# Reshaping a nanobody against a toxin-domain surface

The surface covered here is a helix edge running into a loop, with a short strand alongside. It belongs to a polymorphic toxin type 35 domain-containing protein from Paenibacillus, and the binder is a nanobody. Greasy patches sit among polar and charged residues, so a side chain can suit one spot and fail a few residues away.

Target sequence: MFKRYESHVFSADHIKDGIMKLGKDRQLIFSSITEKIGSVDSSKFKQGSNQMHTKINGYDVTIRFYVNENGTVINVNTFMGTADRVIGNLIK

Starting nanobody, the first parent: QVQLVESGGGLVQPGGSLRLSCAASGSVFRVLSSGWYRQAPGKQRELVAHITSSGSTKYADSVKGRFTISRDNAKNTVYLQMNSLKPEDTAVYYCNELLVNRVSGDVFDLELYNSWGQGTQVTVSS

Numbering is sequential along each chain shown, not an antibody scheme. The structures were computed, and each verdict on binding is likewise a calculation, resting on how a structure prediction model judged the interface; nothing was measured.

In the starting model, the binder's Leu32 and Ser33 (CDR1) met target Thr34 and Gly38, and His50 (CDR2) met target Ser39. CDR3 did most of the work. Its Leu98 lay against target Ile37 and Phe45, Leu112 lay against Thr34 and Val73, and its acidic residues reached target Lys3 and Arg4.

## 1. F108N, L112G, N114Q

All three mutations fell in CDR3, and together they were predicted to impair binding, so the parent stayed. Leu112 had rested on target Thr34 and Val73, and Asn114 had bonded to the backbone of Ser42; Phe108 had made only slight contact with Met1 and Lys3. The mutant's placement was too uncertain to read new contacts. Glycine has no side chain to replace leucine's greasy one, which may have contributed.

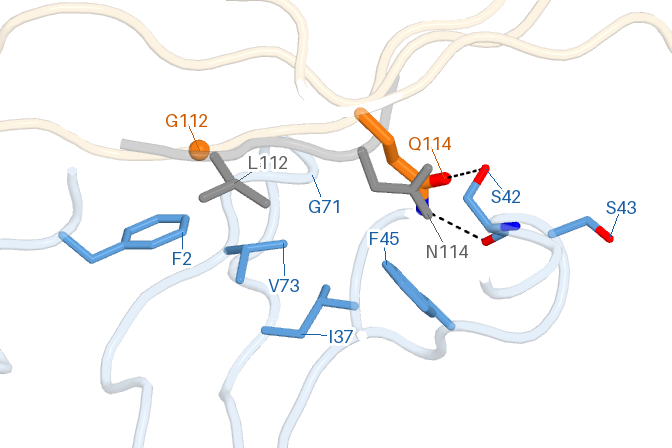
Close-up of N114Q and L112G near target Ser42, Phe45 and Val73, with the old side chains gray, the new ones orange and the target's residues blue. Dashes in these pictures mark polar contacts in a single prediction; the text follows the consensus of the predictions, so the two can differ.

## 2. D106I, L110F

This CDR3 pair gave a poorer predicted binder, and the parent was kept. Asp106 had formed a salt bridge with target Lys3, while Leu110 had only grazed Met1. No reliable pose emerged for the mutant. Uncharged isoleucine cannot form that salt bridge, a likely cost, though the effect of Phe110 could not be separated from it.

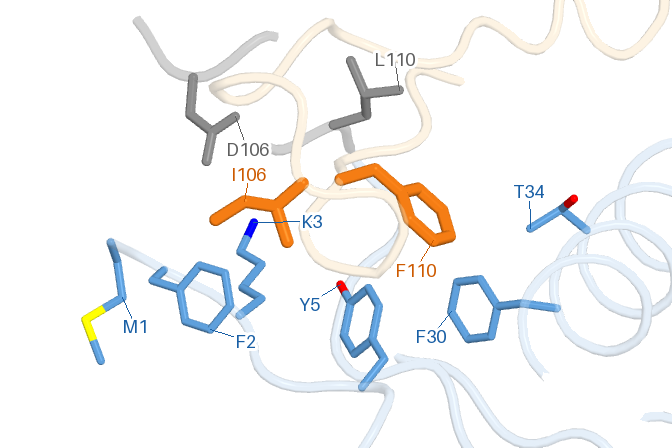
Close-up of D106I and L110F near target Lys3, Tyr5 and Phe30.

## 3. L32I, S33A

Two neighbors in CDR1 changed, and the calculation favored the result, which became the new parent. Ile32 still rested on target Thr34. Ala33 stayed against Gly38 but gave up serine's hydrogen bond to that residue's backbone. Elsewhere, binder Ser54 gained a hydrogen bond to Glu35 and Leu110 reached Phe30, while the Asp106 salt bridge with Lys3 disappeared. The new contacts may have outweighed the lost ones; neither mutation was tested alone.

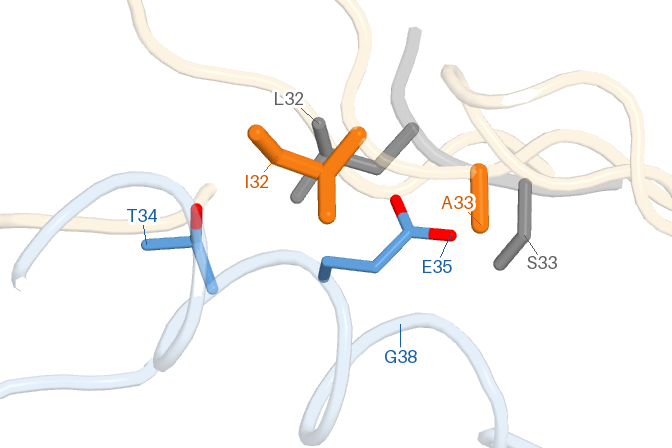
Close-up of L32I and S33A near target Thr34, Glu35 and Gly38.

## 4. R30N, L112N

With one mutation in CDR1 and one in CDR3, this mutant was disfavored and not carried forward. Arg30 had made little contact with target Ser31, and Asn30 made none that held. Leu112 had nestled against Thr34, Ile37 and Val73, whereas Asn112 only skimmed Asn70 and Gly71 as the whole pose shifted. Polar asparagine was probably a poor substitute for leucine in that greasy spot.

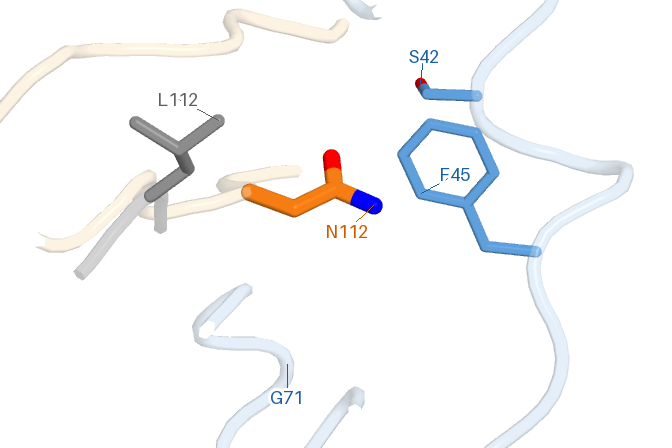
Close-up of L112N near target Ser42, Phe45 and Gly71, with the old binder laid onto the new pose.

## 5. H50L, L112I

Changing CDR2 and CDR3 together was predicted to improve binding, and this mutant became the parent. Leu50 kept its place on target Ser39 but lost histidine's hydrogen bond to the backbone of Gly38. Ile112 held on to Ile37, Val73 and the backbone pairing with Val73, while letting go of Thr34. Framework Tyr37 gained a hydrogen bond to Ser42. The contacts do not show which mutation helped, or why.

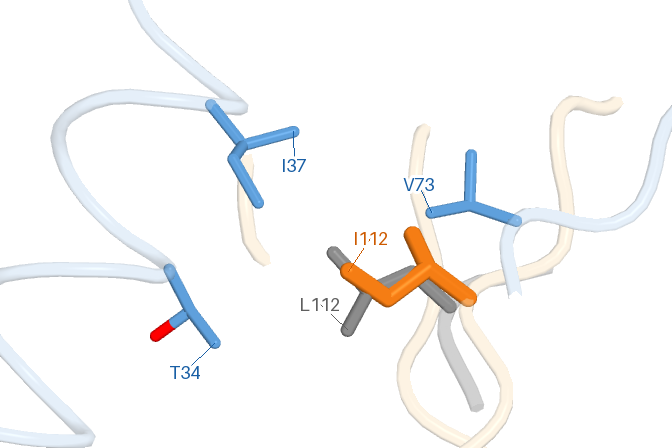
Close-up of L112I near target Thr34, Ile37 and Val73.

## 6. L50V, Y113M

By a wide margin, this CDR2 and CDR3 pair was a poorer predicted binder, leaving the parent in place. Leu50 had covered target Ser39, and Tyr113 had leaned on Thr72. The mutant had no trustworthy pose. Valine is shorter than leucine and methionine lacks tyrosine's ring, so either side chain may have filled its place less well.

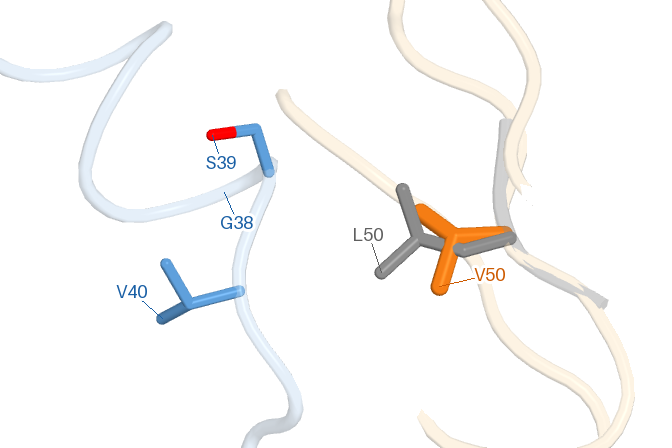
Close-up of L50V near target Gly38, Ser39 and Val40, with the variant laid onto the earlier design's pose.

## 7. I32N, T52K

Asn32 in CDR1 and Lys52 in CDR2 were together predicted to impair binding severely, and the parent stood. Ile32 had sat on target Thr34; Thr52 had touched Ser39 and hydrogen-bonded to Glu35. Lysine's charge is opposite to glutamate's, yet the model could not place this mutant with confidence. Losing isoleucine's greasy surface to polar asparagine is one plausible reason.

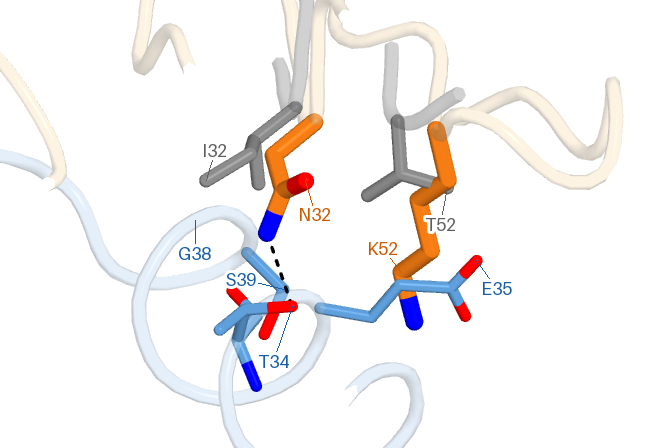
Close-up of I32N and T52K near target Thr34, Glu35 and Ser39.

## 8. V107L, I112V

These CDR3 swaps of one greasy residue for another were disfavored, so neither was kept. Val107 had no lasting contact, and Leu107 merely brushed target Phe30. Val112 preserved the backbone pairing with Val73 but no longer reached Ile37, perhaps because it is smaller than isoleucine. Binder Asp109 also lost its salt bridge with Arg4.

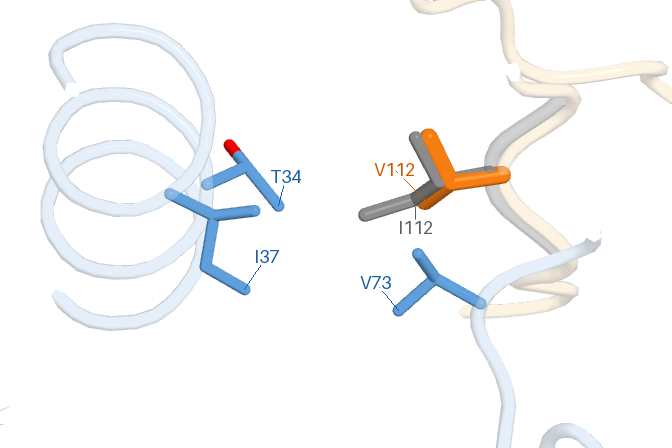
Close-up of I112V near target Thr34, Ile37 and Val73.

## 9. V100Y, F108L, L110F

Three CDR3 mutations together were predicted to improve binding by a large margin, and the mutant became the parent. Tyr100 settled on target Phe30, where Val100 had touched nothing steadily. Leu108 reached Arg26, Ile29 and Phe30, and Phe110 covered Phe30, Thr34 and Val76. Asp106 now formed a salt bridge with Arg26, while Asp109 lost the one with Arg4. The broader greasy contact around Phe30 probably helped, though credit cannot be divided among the three.

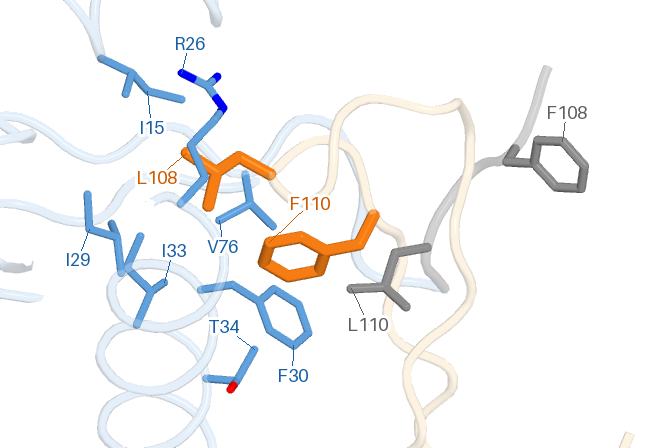
Close-up of F108L and L110F near target Arg26, Phe30, Thr34 and Val76.

## 10. I32L, I112F

Leu32 in CDR1 and Phe112 in CDR3 made a far poorer predicted binder, and the parent was retained. Leu32 still met target Thr34. Phe112 kept Val73 and its backbone pairing but lost Ile37; the ring may have been too bulky there. The salt bridge between binder Asp106 and Arg26 vanished as well.

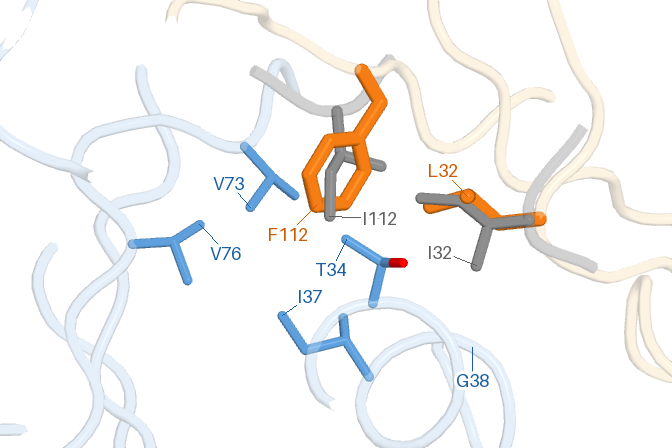
Close-up of I32L and I112F near target Thr34, Ile37 and Val73.

## 11. T52A, Y100R, D106G

The calculation strongly disfavored this mix of one CDR2 and two CDR3 mutations, and the parent was unchanged. Thr52 had hydrogen-bonded to target Glu35, Tyr100 had lain on Phe30, and Asp106 had paired with Arg26. No dependable pose replaced them. Alanine and glycine cannot make those side-chain polar contacts, which may explain part of the loss.

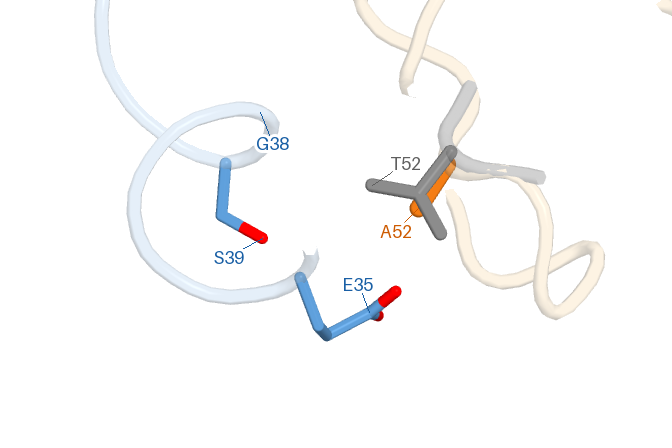
Close-up of T52A near target Glu35, Gly38 and Ser39, with the variant laid onto the earlier design's pose.

## 12. D109N, F110D

Both mutations lay in CDR3, and the pair was predicted to impair binding badly; the parent remained. Asp109 had only grazed target His8, and Asn109 only grazed Phe2. Phe110 had covered Phe30, Thr34 and Val76, whereas Asp110 ended up beside Arg4 and Tyr5 in a shifted pose. A charged side chain probably suited the greasy ground around Phe30 poorly.

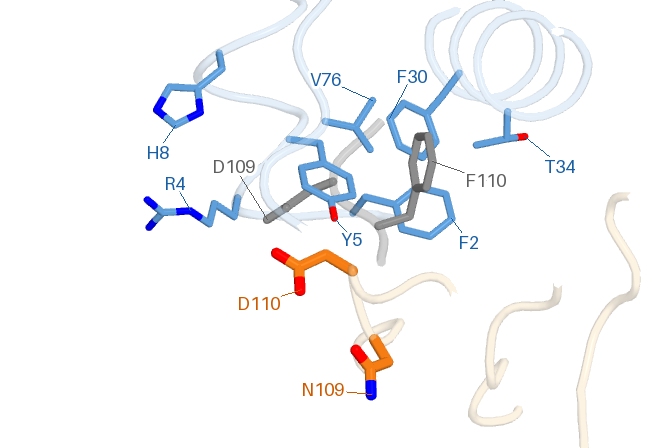
Close-up of D109N and F110D near target Arg4, Tyr5, Phe30 and Val76.

## 13. L50T, D106K

Thr50 in CDR2 combined with Lys106 in CDR3 was heavily disfavored, and the parent held its place. Leu50 had covered target Ser39, and Asp106 had bridged to Arg26. The mutant could not be placed reliably. Lysine carries the same charge as Arg26, so repulsion may have replaced attraction, though Thr50 could also have contributed.

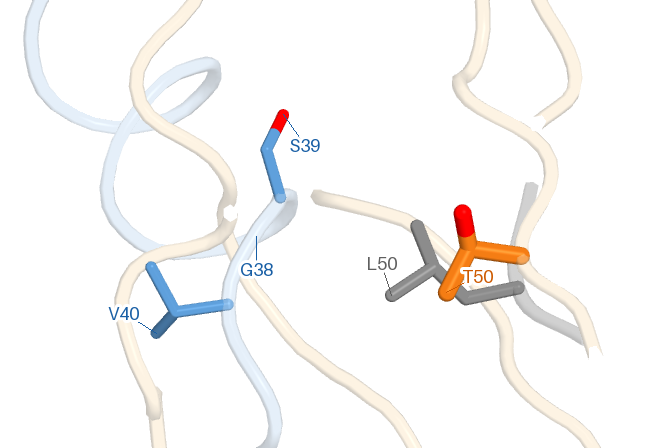
Close-up of L50T near target Gly38, Ser39 and Val40, with the variant laid onto the earlier design's pose.

## 14. L98V, Y100A

Trimming two CDR3 side chains gave a much poorer predicted binder, which was set aside. Leu98 had rested on target Ser42 and Phe45; Val98 touched Gly38 instead. Ala100 lost Tyr100's hold on Phe30, plausibly because it has no ring. The pose shifted, and Asp106 and Val107 both came away from Arg26.

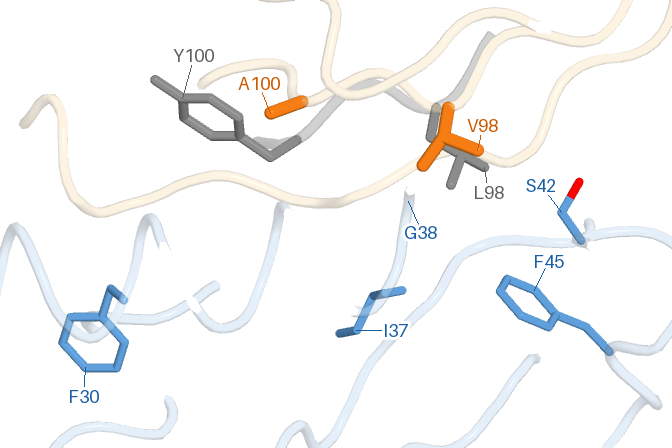
Close-up of L98V and Y100A near target Phe30, Gly38, Ser42 and Phe45.

## 15. S56N, Y100F

One CDR2 and one CDR3 mutation were together predicted to weaken binding greatly, and the parent was kept. Asn56 gained a hydrogen bond to target Glu35, which Ser56 had barely met. Phe100 touched Thr34 rather than Phe30, and Asp106 lost its salt bridge with Arg26. Phenylalanine differs from tyrosine only by a missing hydroxyl, and the contacts do not explain why that should matter.

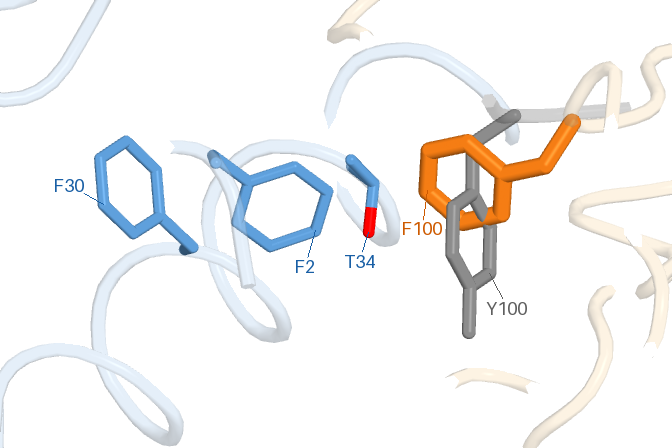
Close-up of Y100F near target Phe2, Phe30 and Thr34.

## 16. I32L, L98Y, V107L

Spread over CDR1 and CDR3, these mutations produced a far poorer predicted binder, so the parent carried on. Ile32 had met target Thr34, Leu98 had met Ser42 and Phe45, and Val107 had met Arg26, Gln27 and Phe30. The new pose was too doubtful to interpret. Tyrosine is larger than leucine and may not have fitted at position 98.

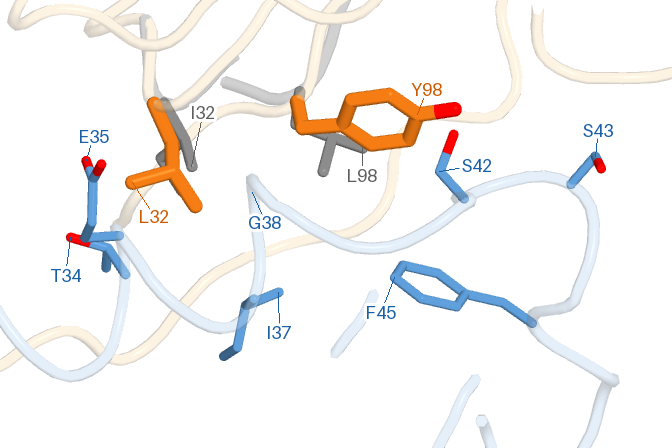
Close-up of I32L and L98Y near target Thr34, Ser42 and Phe45, with the variant laid onto the earlier design's pose.

## 17. N96Y, L108R, N114Y

The outcome for this CDR3 trio was strongly unfavorable, and the parent was not replaced. Asn96 had hydrogen-bonded to target Ser42, Leu108 had lain on Arg26, Ile29 and Phe30, and Asn114 had made light contact nearby. The model offered no settled pose. Arg108 would have brought positive charge toward Arg26, a likely penalty among several possible ones.

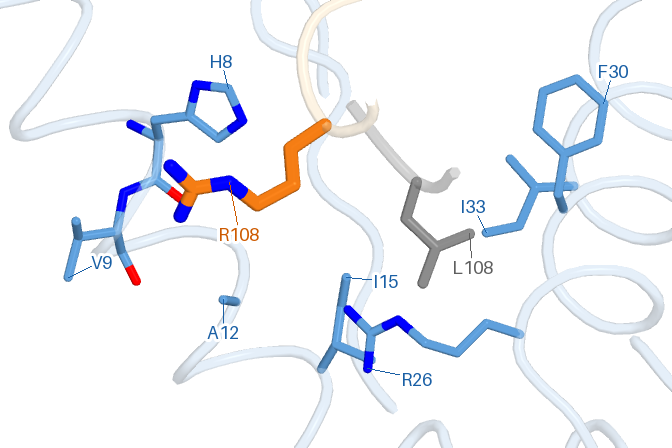
Close-up of L108R near target Arg26, Phe30 and Ile33, with the variant laid onto the earlier design's pose.

## 18. K58N, Y100F, R102S

With Asn58 in CDR2 and Phe100 and Ser102 in CDR3, predicted binding fell sharply, and the parent stayed. None of the three new side chains kept a steady contact. Lys58 had only brushed target Ser39, but Tyr100 had lain on Phe30, as had Arg102, which also hydrogen-bonded to Gln27. Serine is much shorter than arginine, which may be why that reach was lost.

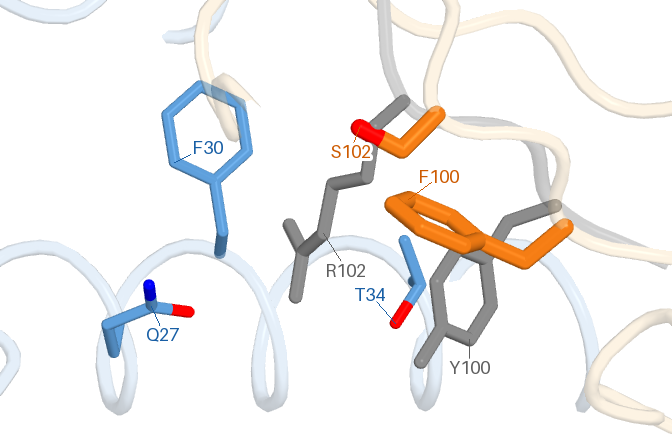
Close-up of Y100F and R102S near target Gln27, Phe30 and Thr34.

## 19. S104P, I112L

This CDR3 pair was a far poorer predicted binder, and the parent was left as it was. Position 104 touched nothing steadily before or after. Leu112 kept Val73 and the backbone pairing, but exchanged Ile37 for Thr34. Tyr100 also lost Phe30. Proline stiffens a backbone and may have disturbed the loop, but the contacts cannot separate its effect from leucine's.

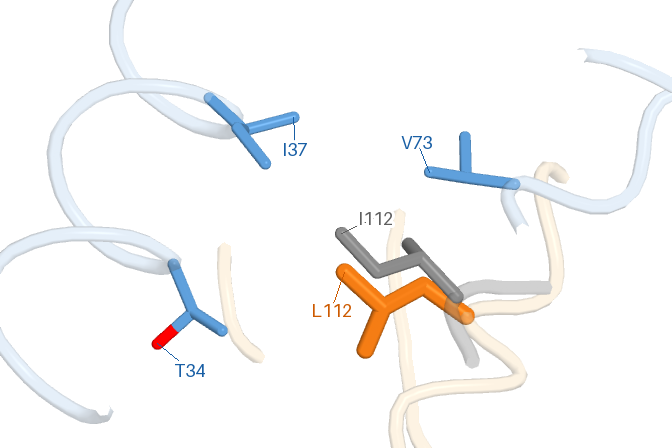
Close-up of I112L near target Thr34, Ile37 and Val73.

## The final design

The best design was the mutant from section 9, carrying L32I, S33A, H50L, V100Y, F108L, L110F and L112I. It was a far better predicted binder than the start, with a confidently modeled interface.

Final nanobody: QVQLVESGGGLVQPGGSLRLSCAASGSVFRVIASGWYRQAPGKQRELVALITSSGSTKYADSVKGRFTISRDNAKNTVYLQMNSLKPEDTAVYYCNELLYNRVSGDVLDFEIYNSWGQGTQVTVSS

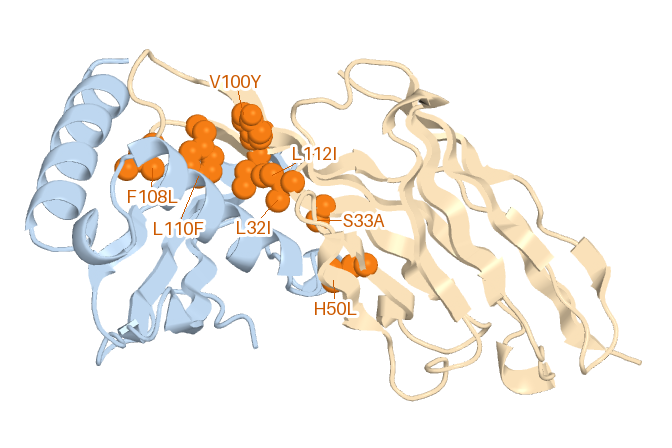
The whole final complex, with the target pale blue, the binder pale orange and the side chains that differ from the start shown as orange spheres.

## What this target wants from a binder

The predictions favored a CDR3 that covers target Phe30 with greasy and aromatic side chains: Tyr100, Leu108 and Phe110. Every replacement of Tyr100 tested, even phenylalanine, came out far worse, though always alongside other mutations. Phe110 depended on its surroundings, since it appeared in a losing pair with D106I and later in the strongest mutant.

Position 112 called for a greasy side chain against Ile37 and Val73. Isoleucine was favored over leucine, valine and phenylalanine, while glycine and asparagine also lost in the earlier parents. Leu50 sat in the best design beside Ser39, and valine and threonine there belonged to losing mutants. In CDR1, the predictions favored Ile32 with Ala33.

Polar contacts mattered at the edges. An acidic residue at 106 suited Arg26, Thr52 and Ser54 suited Glu35, Asn96 suited Ser42, and Arg102 suited Gln27. The predictions advised against charge facing Phe30, positive charge near Arg26, and polar or missing side chains at 112. Because every mutant combined at least two mutations, these are leanings for each position, not isolated effects.